# Substitutions in a minibinder against a FeoA-like protein

The target was the ferrous iron transporter FeoA-like domain-containing protein from Bacteroidota.

Target sequence: MLRLSELIQGQKGMIRKIEDGPFAVQLMEMGFIIDKPVQVDHIAPFGDPIAVQIAGYVLSIRKADAAHVWVEL

Starting binder sequence: MKKEDMKKILEAMNKIKKEGLDAEKIKEVIEILKKSGDNSKKIKMIIHHLEMVVEEDDIDVKYMIFDFAIDILEDMIAQ

Co-folded model of the target and the binder:
């Protein structure tokens, strides 16, 4: 498994784990759910934030927050 | 939220974008959304993006993130 922060543009993964913490609640409320897909849509020029397709929308997230999400390609 | 209220918020956001993304006006929109009592995923995503814009230093990244918030609100109005 990879951290979501390790994916490059265009890569799609299935969410397998979200690490505990205050970020986990916010992410789950925005559609980060186990066994749901996420795809990296765009990475900003300096690598942060990243834009991901989740729950039918494009969502910007900081790499530090994305690092807590584990995906299986 | 009622479509009427969402359209008023969209108008305010388009004006803020035109005027250069003033942080205090963005914070006012965030407070309106939080006080609306709408806890839907889409409203939470919009608030998240607006908070990121306030904290972001890169003007081009600010506009990109702000546009993601507009896109979500426009989609909500279209449904």
């Amino acid at each position: 498994m990879l951290r979501l922060s390790e994916l490059i543009q265009g890569q799609k993964g299935m969410i397998r784990k979200i690490e505990d913490g205050p970020f986990a609640v916010q992410l789950m409320e925005m559609g980060f759910i186990i066994d749901k897909p996420v795809q990296v849509d765009h990475i900003a020029p300096f690598g942060d934030p990243i834009a991901v397709q989740i729950a039918g929308y494009v969502l910007s997230i900081r790499k530090a927050d994305a690092a807590h999400v584990w995906v299986e390609l | 939220m009622k479509k009427e209220d969402m359209k008023k918020i969209l108008e305010a956001m388009n004006k803020i974008k035109k005027e250069g993304l003033d942080a205090e006006k963005i914070k006012e929109v965030i407070e309106i959304l939080k006080k609306s009592g709408d806890n839907s995923k889409k409203i939470k995503m919009i608030i998240h993006h607006l908070e990121m814009v306030v904290e972001e230093d890169d003007i081009d990244v600010k506009y990109m993130i702000f546009d993601f918030a507009i896109d979500i609100l426009e989609d909500m109005i279209a449904q």

All structures and binding effects described here were predicted by computation, and none was measured.

## The binder's third and fourth helices

Step 1 combined K44R, E56A and F68D, and predicted affinity was far lower than for the parent (the best design so far, here the starting sequence). In the parent, Lys44 and Glu56 formed salt bridges with target Glu29 and Arg62, while Phe68 lay against target Ala51, Val58 and Ser60. The variant could not be placed reliably on the target. Burying a carboxylate on that largely nonpolar patch was a plausible cost, but the three effects could not be separated.

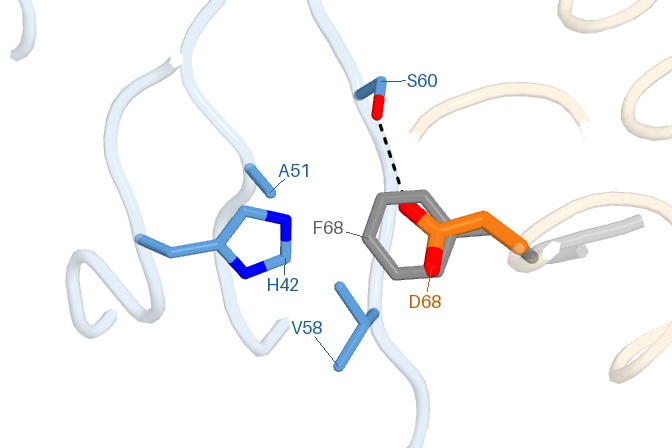
F68D beside target Ala51, Val58 and Ser60, with the old side chain in gray, the new one in orange and target residues in blue. In every panel, a dashed line is a polar contact in that particular model; only those that persist from model to model count as bonds in the text.

Step 2, M52V, was predicted to weaken binding greatly. Binder Met52 had reached across target Pro49, Ser60, Ile61 and Arg62. The valine variant had no dependable binding geometry, suggesting that this parent relied on methionine's long, flexible side chain.

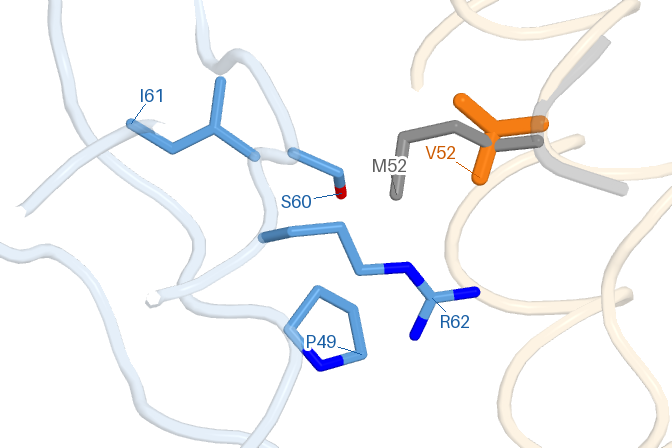
M52V with target Pro49, Ser60, Ile61 and Arg62.

Step 3, M64F, left predicted affinity about the same, and the parent was retained. Binder Met64 had only grazed target His42, whereas the ring met His42 through Pro45, plus Pro49 and Ala51. Meanwhile, binder Lys41, Lys44 and Met52 lost packing against target Ala55, Glu29 and Ile61, respectively, which may have cancelled the gain.

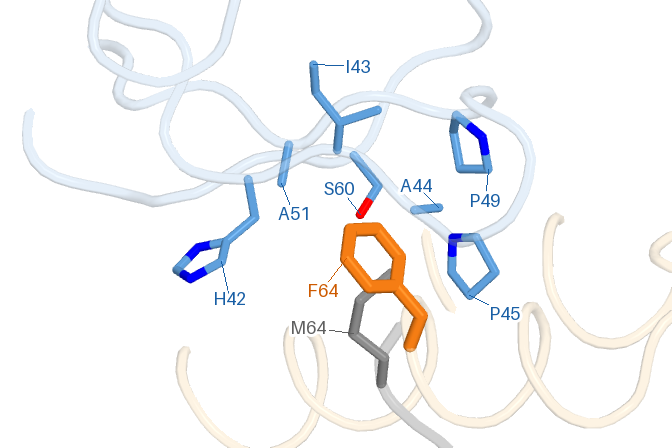
M64F among target His42 through Pro45, Pro49 and Ala51.

## The target strand around Ser60

Step 4 brought together H48Q, H49N and M64F. The result was expected to be a much stronger binder and became the parent. Like the histidine before it, binder Gln48 touched target Met30 and Leu59 and hydrogen-bonded to the Ser60 backbone, although a bond to target Gln26 disappeared. Binder Asn49 kept the contact with target Leu59 and the Ser60 backbone bond, and added a bond to the Val58 backbone. Binder Phe64 rested on target His42.

Elsewhere, binder Glu55 gained a salt bridge to target Arg62, and binder Ile65 replaced Phe68 against target Ser60. An amide can donate and accept hydrogen bonds at once, so it probably suited the strand's exposed backbone, though this step alone could not apportion the credit.

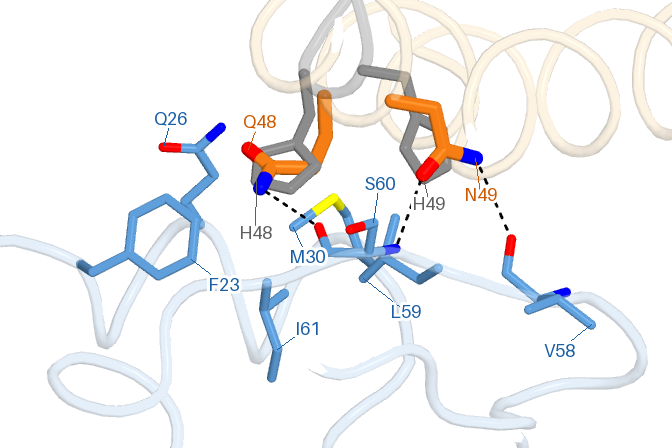
H48Q and H49N near target Gln26, Met30 and Val58 through Ile61.

Step 5, with Q48H, E56S and F68I, made the design far less likely to bind, by the model. It replaced the glutamine bonded to the target's Ser60 backbone, a glutamate that only brushed target Pro49 and Arg62, and the ring covering target Ala51 and Val58. No trustworthy complex emerged to show which change mattered.

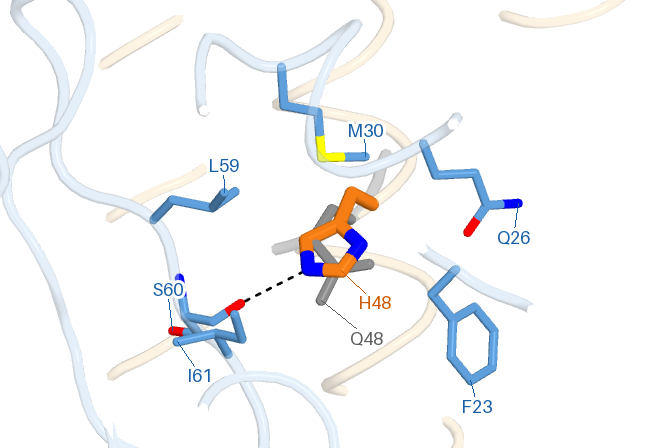
Q48H near target Gln26, Met30, Leu59 and Ser60.

Step 6 applied M52V to the current parent, and predicted affinity fell sharply. Binder Met52 had still spanned target Pro49 and Ser60 through Arg62, and with valine the binder's placement was uncertain. The substitutions from step 4 apparently did not compensate for the shorter side chain.

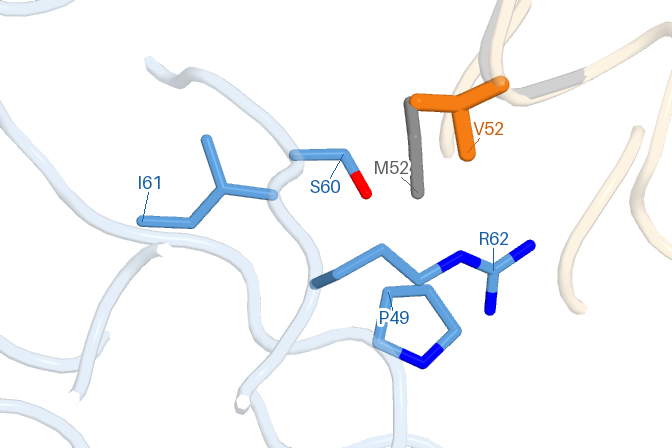
M52V laid onto the parent's pose, with target Pro49 and Ser60 through Arg62.

Step 7, M52Y, was expected to give a much weaker binder. The model found no convincing arrangement for it. A rigid ring with a hydroxyl may have fitted poorly where methionine had bent between target Pro49 and the Ser60 strand.

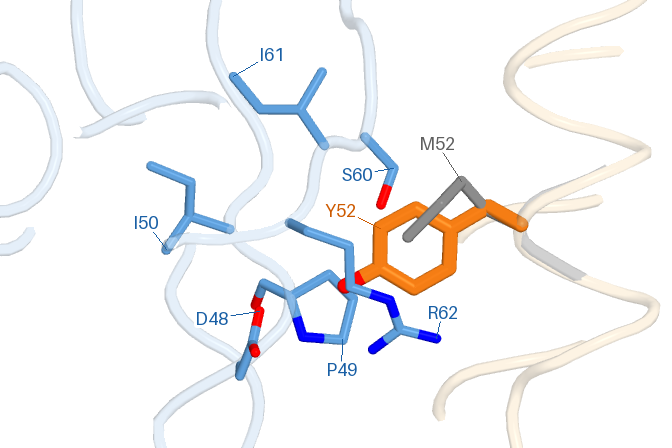
M52Y overlaid on the parent's pose, beside target Asp48 through Ile50 and Ser60 through Arg62.

Step 8 combined N14L, M52I and F68I, and was predicted to weaken binding substantially. Binder position 14 made no lasting target contact with either side chain. Binder Ile52 missed target Ile61, and binder Ile68 kept target Val58 but lost Ala51. Binder Asn49 also exchanged its bond to the target's Val58 backbone for another to Ser60, and binder Lys44 picked up target Met30. Thinner packing and altered backbone bonding were both possible causes.

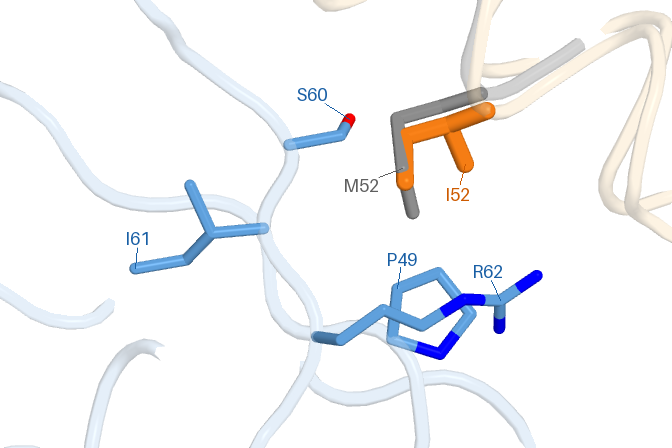
M52I facing target Pro49, Ser60, Ile61 and Arg62.

## The target surface around Met30 and Tyr57

In step 9, I72L gave a far lower predicted affinity. Binder Ile72 had leaned on target Tyr57, and the leucine variant had no well-defined position on the target. The two side chains are equal in size and similarly hydrophobic, so the location of the branch probably mattered.

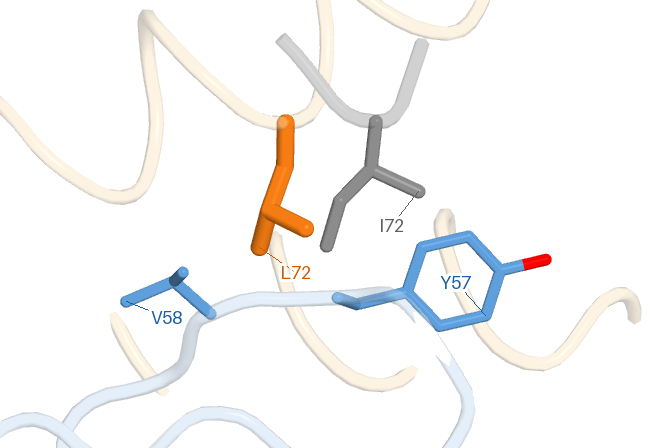
I72L next to target Tyr57 and Val58.

Step 10 made Q48H alone, and the design was much less likely to bind, by the model. Histidine preserved the contacts with target Met30, Leu59 and the Ser60 backbone, so local contacts did not explain the drop. Farther away, binder Glu55 lost its salt bridge to target Arg62, while binder Phe64 gained target Ala51. This reversal did isolate Gln48 as important to the parent.

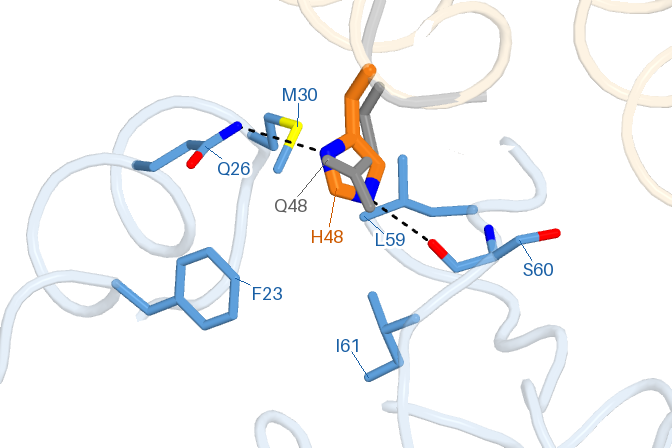
Q48H with target Phe23, Met30, Leu59 and Ser60.

Step 11, K41A, was predicted to weaken binding severely. Binder Lys41 had lain against target Met30 and Ala55 without forming a salt bridge, so its hydrocarbon stem was probably the useful part. Alanine lacked that reach, and the variant could not be positioned with confidence.

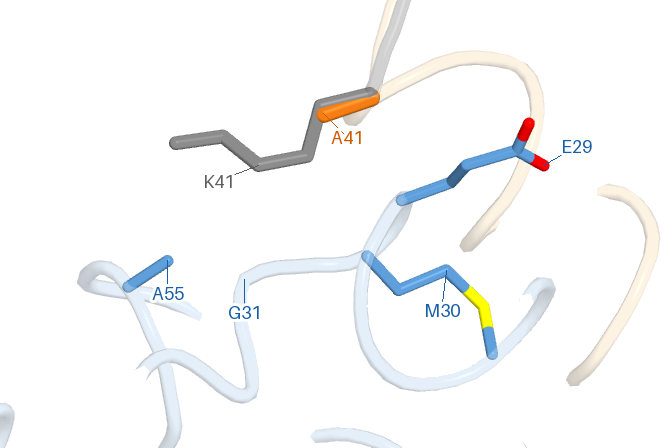
K41A laid onto the parent's pose, near target Glu29, Met30, Gly31 and Ala55.

Step 12, K41M, was predicted to strengthen binding, and this design became the parent. Binder Met41 held on to target Met30 and Ala55 and also reached Tyr57. Methionine offered much of lysine's length without the charge, which likely suited these largely nonpolar neighbors.

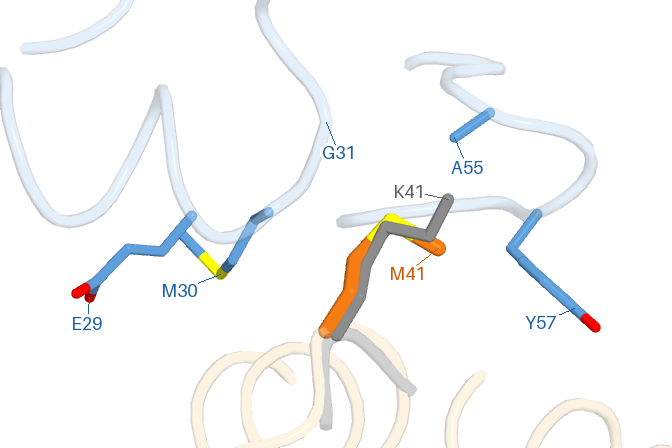
K41M beside target Met30, Ala55 and Tyr57.

With M41I in step 13, predicted affinity was lower. Binder Ile41 touched only target Met30, giving up Ala55 and Tyr57. Together with the alanine result, this suggested that the position needed reach as well as hydrophobic character.

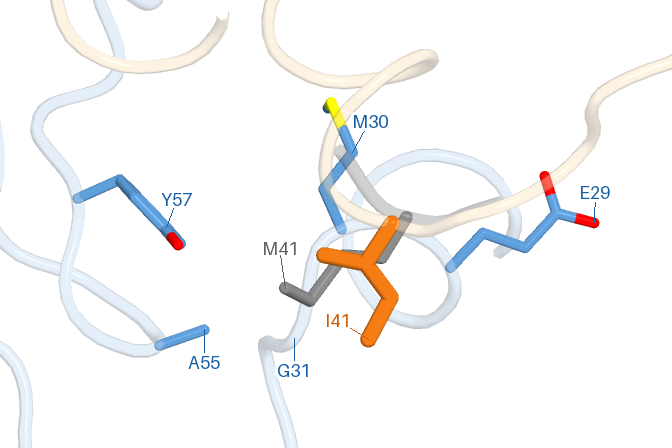
M41I beside target Met30, Ala55 and Tyr57.

## The target's Pro49 loop and neighboring strands

Step 14 introduced M52V into the parent carrying Met41. Predicted affinity was essentially unchanged, and the substitution was not carried forward. Binder Val52 kept target Pro49 and Ser60 but lost Ile61 and Arg62. Binder Lys44 gained contact with target Met30, and binder Asn49 added a hydrogen bond to target Ser60. Since the same substitution had been very costly in steps 2 and 6, Met41 may have anchored the helix well enough to tolerate less packing at its other end.

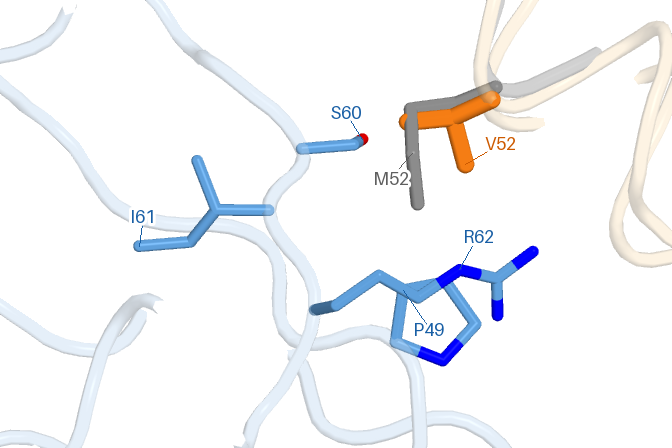
M52V against target Pro49 and Ser60 through Arg62.

Step 15, N49F, produced what was expected to be a far weaker binder. Binder Asn49 had hydrogen-bonded to the target backbone at Val58 and Ser60, which a phenyl ring cannot do. No reliable complex was predicted, consistent with losing those bonds and crowding the strand.

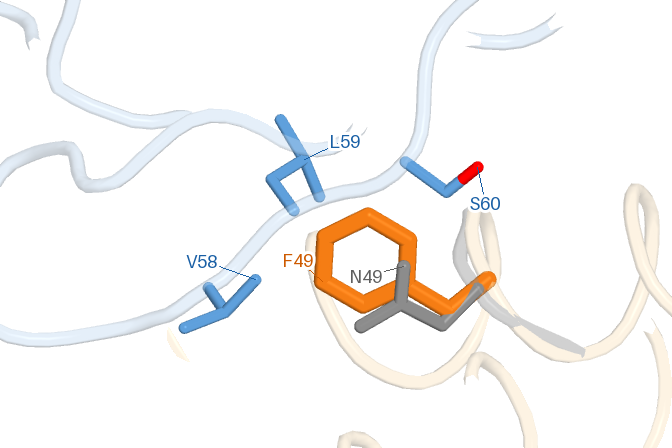
N49F overlaid on the parent's pose, along target Val58, Leu59 and Ser60.

Step 16 combined K44F, Q48L and F68M, and predicted affinity dropped steeply. The binder lost the charge that had paired with target Glu29, the amide bonded to the target's Ser60 backbone, and the ring over target Ala51 and Val58. Its placement became uncertain. Hydrophobic side chains may have been poor replacements for the polar ones, though no single substitution could be blamed.

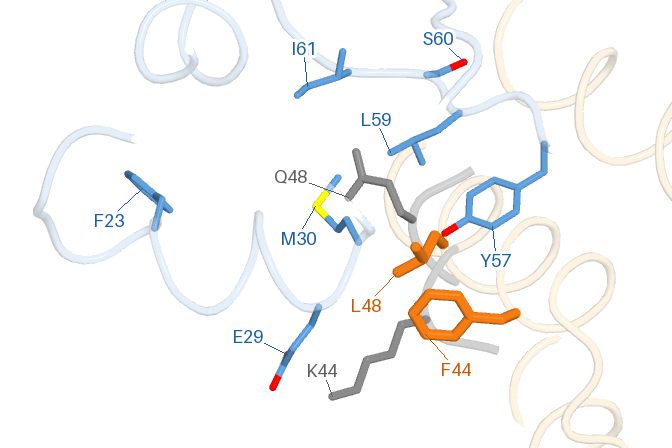
Q48L and K44F near target Glu29, Met30, Leu59 and Ser60.

After M41G, Q48S and F64I in step 17, the design was far less likely to bind, by the model. All three shrank side chains that had touched the target, at Met30, Ala55 and Tyr57, at Met30, Leu59 and Ser60, and at His42, respectively. Glycine also tends to destabilize helices. With no credible bound structure, these remained possible contributors only.

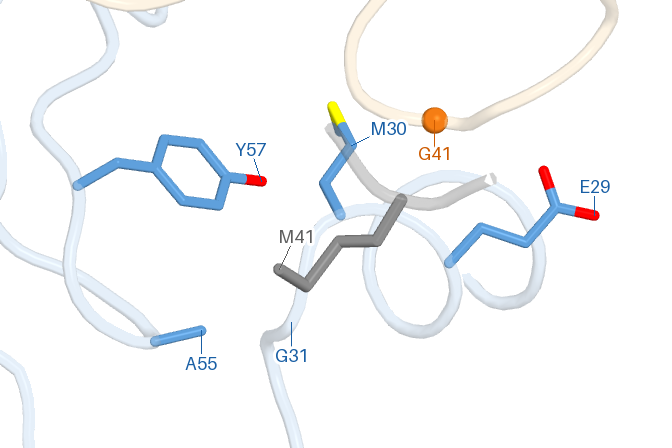
M41G with target Met30, Ala55 and Tyr57.

Step 18, F68L, was predicted to leave binding about as strong, and the parent stayed. Binder Leu68 kept target Val58 but released Ala51, which binder Phe64 then covered. Binder Met45 also gained target Ile54. Neighboring side chains thus appeared to make up for the missing ring.

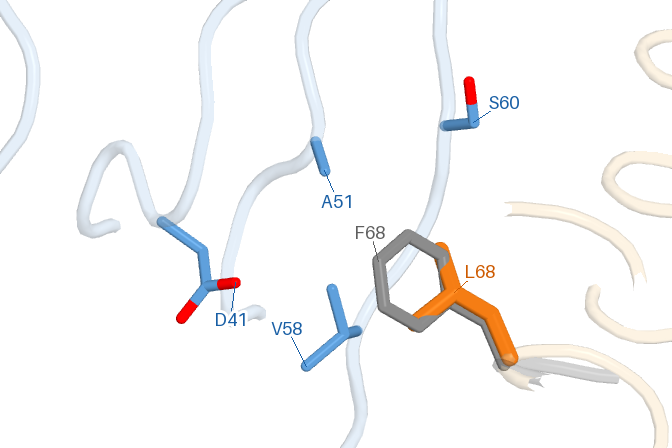
F68L near target Asp41, Ala51, Val58 and Ser60.

Step 19, E56F, gave a much lower predicted affinity. Binder Glu56, in a loop, had scarcely reached target Pro49, while phenylalanine contacted target His42 through Ala44 and Pro49 through Ala51. Binder Glu55 and Asp57 gained target Pro49 and Pro45. At the other end, however, binder Met41 left target Ala55 and Tyr57 for Glu29, and binder Lys44 lost its packing on that glutamate. The ring seemed to draw the binder into a different position, at the expense of more valuable contacts.

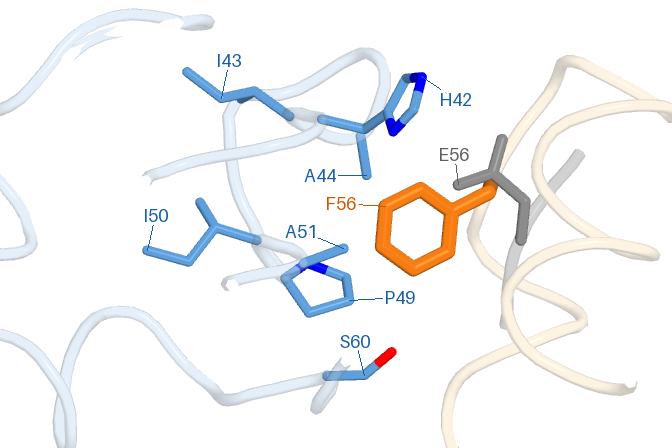
E56F with the parent laid onto the new pose, among target His42 through Ala44 and Pro49 through Ala51.

## The interface as a whole

The best design came from step 12. It carried K41M, H48Q, H49N and M64F, and was expected to be a much stronger binder than the starting sequence.

Final binder sequence: MKKEDMKKILEAMNKIKKEGLDAEKIKEVIEILKKSGDNSMKIKMIIQNLEMVVEEDDIDVKYFIFDFAIDILEDMIAQ

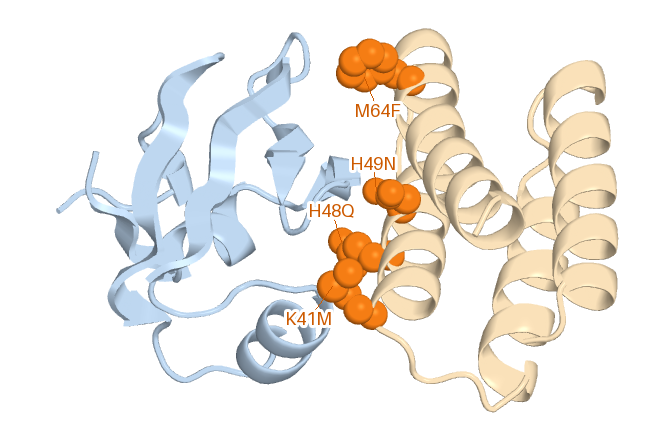
The final complex, with the target in pale blue, the binder in pale orange and side chains that differ from the start as orange spheres.

The predictions favored a binder that met the target's backbone at Val58 and Ser60 with two amides, Gln48 and Asn49, and surrounded them with well-fitted nonpolar side chains. On one side, binder Met41 and Met45 covered target Met30 and Tyr57, with a long, uncharged residue preferred at position 41. Binder Ile72 also rested on that tyrosine. On the other side, binder Met52 was the most dependable choice against target Pro49 and Ser60 through Arg62, with valine tolerated only alongside Met41. Binder position 68 accepted phenylalanine or leucine over target Val58, while Phe64 showed no benefit alone.

The best design also kept salt bridges from binder Lys44 and Glu55 to target Glu29 and Arg62, and hydrogen bonds from binder Lys42 and Asp75 to target Tyr57, though none was tested individually. In the binder, the predictions argued against alanine or isoleucine at 41, histidine at 48, leucine at 72, and the large aromatic rings tried at 49, 52 and 56. They did not reward extra packing around target Pro49 when it came with lost contacts at target Ala55 or Tyr57.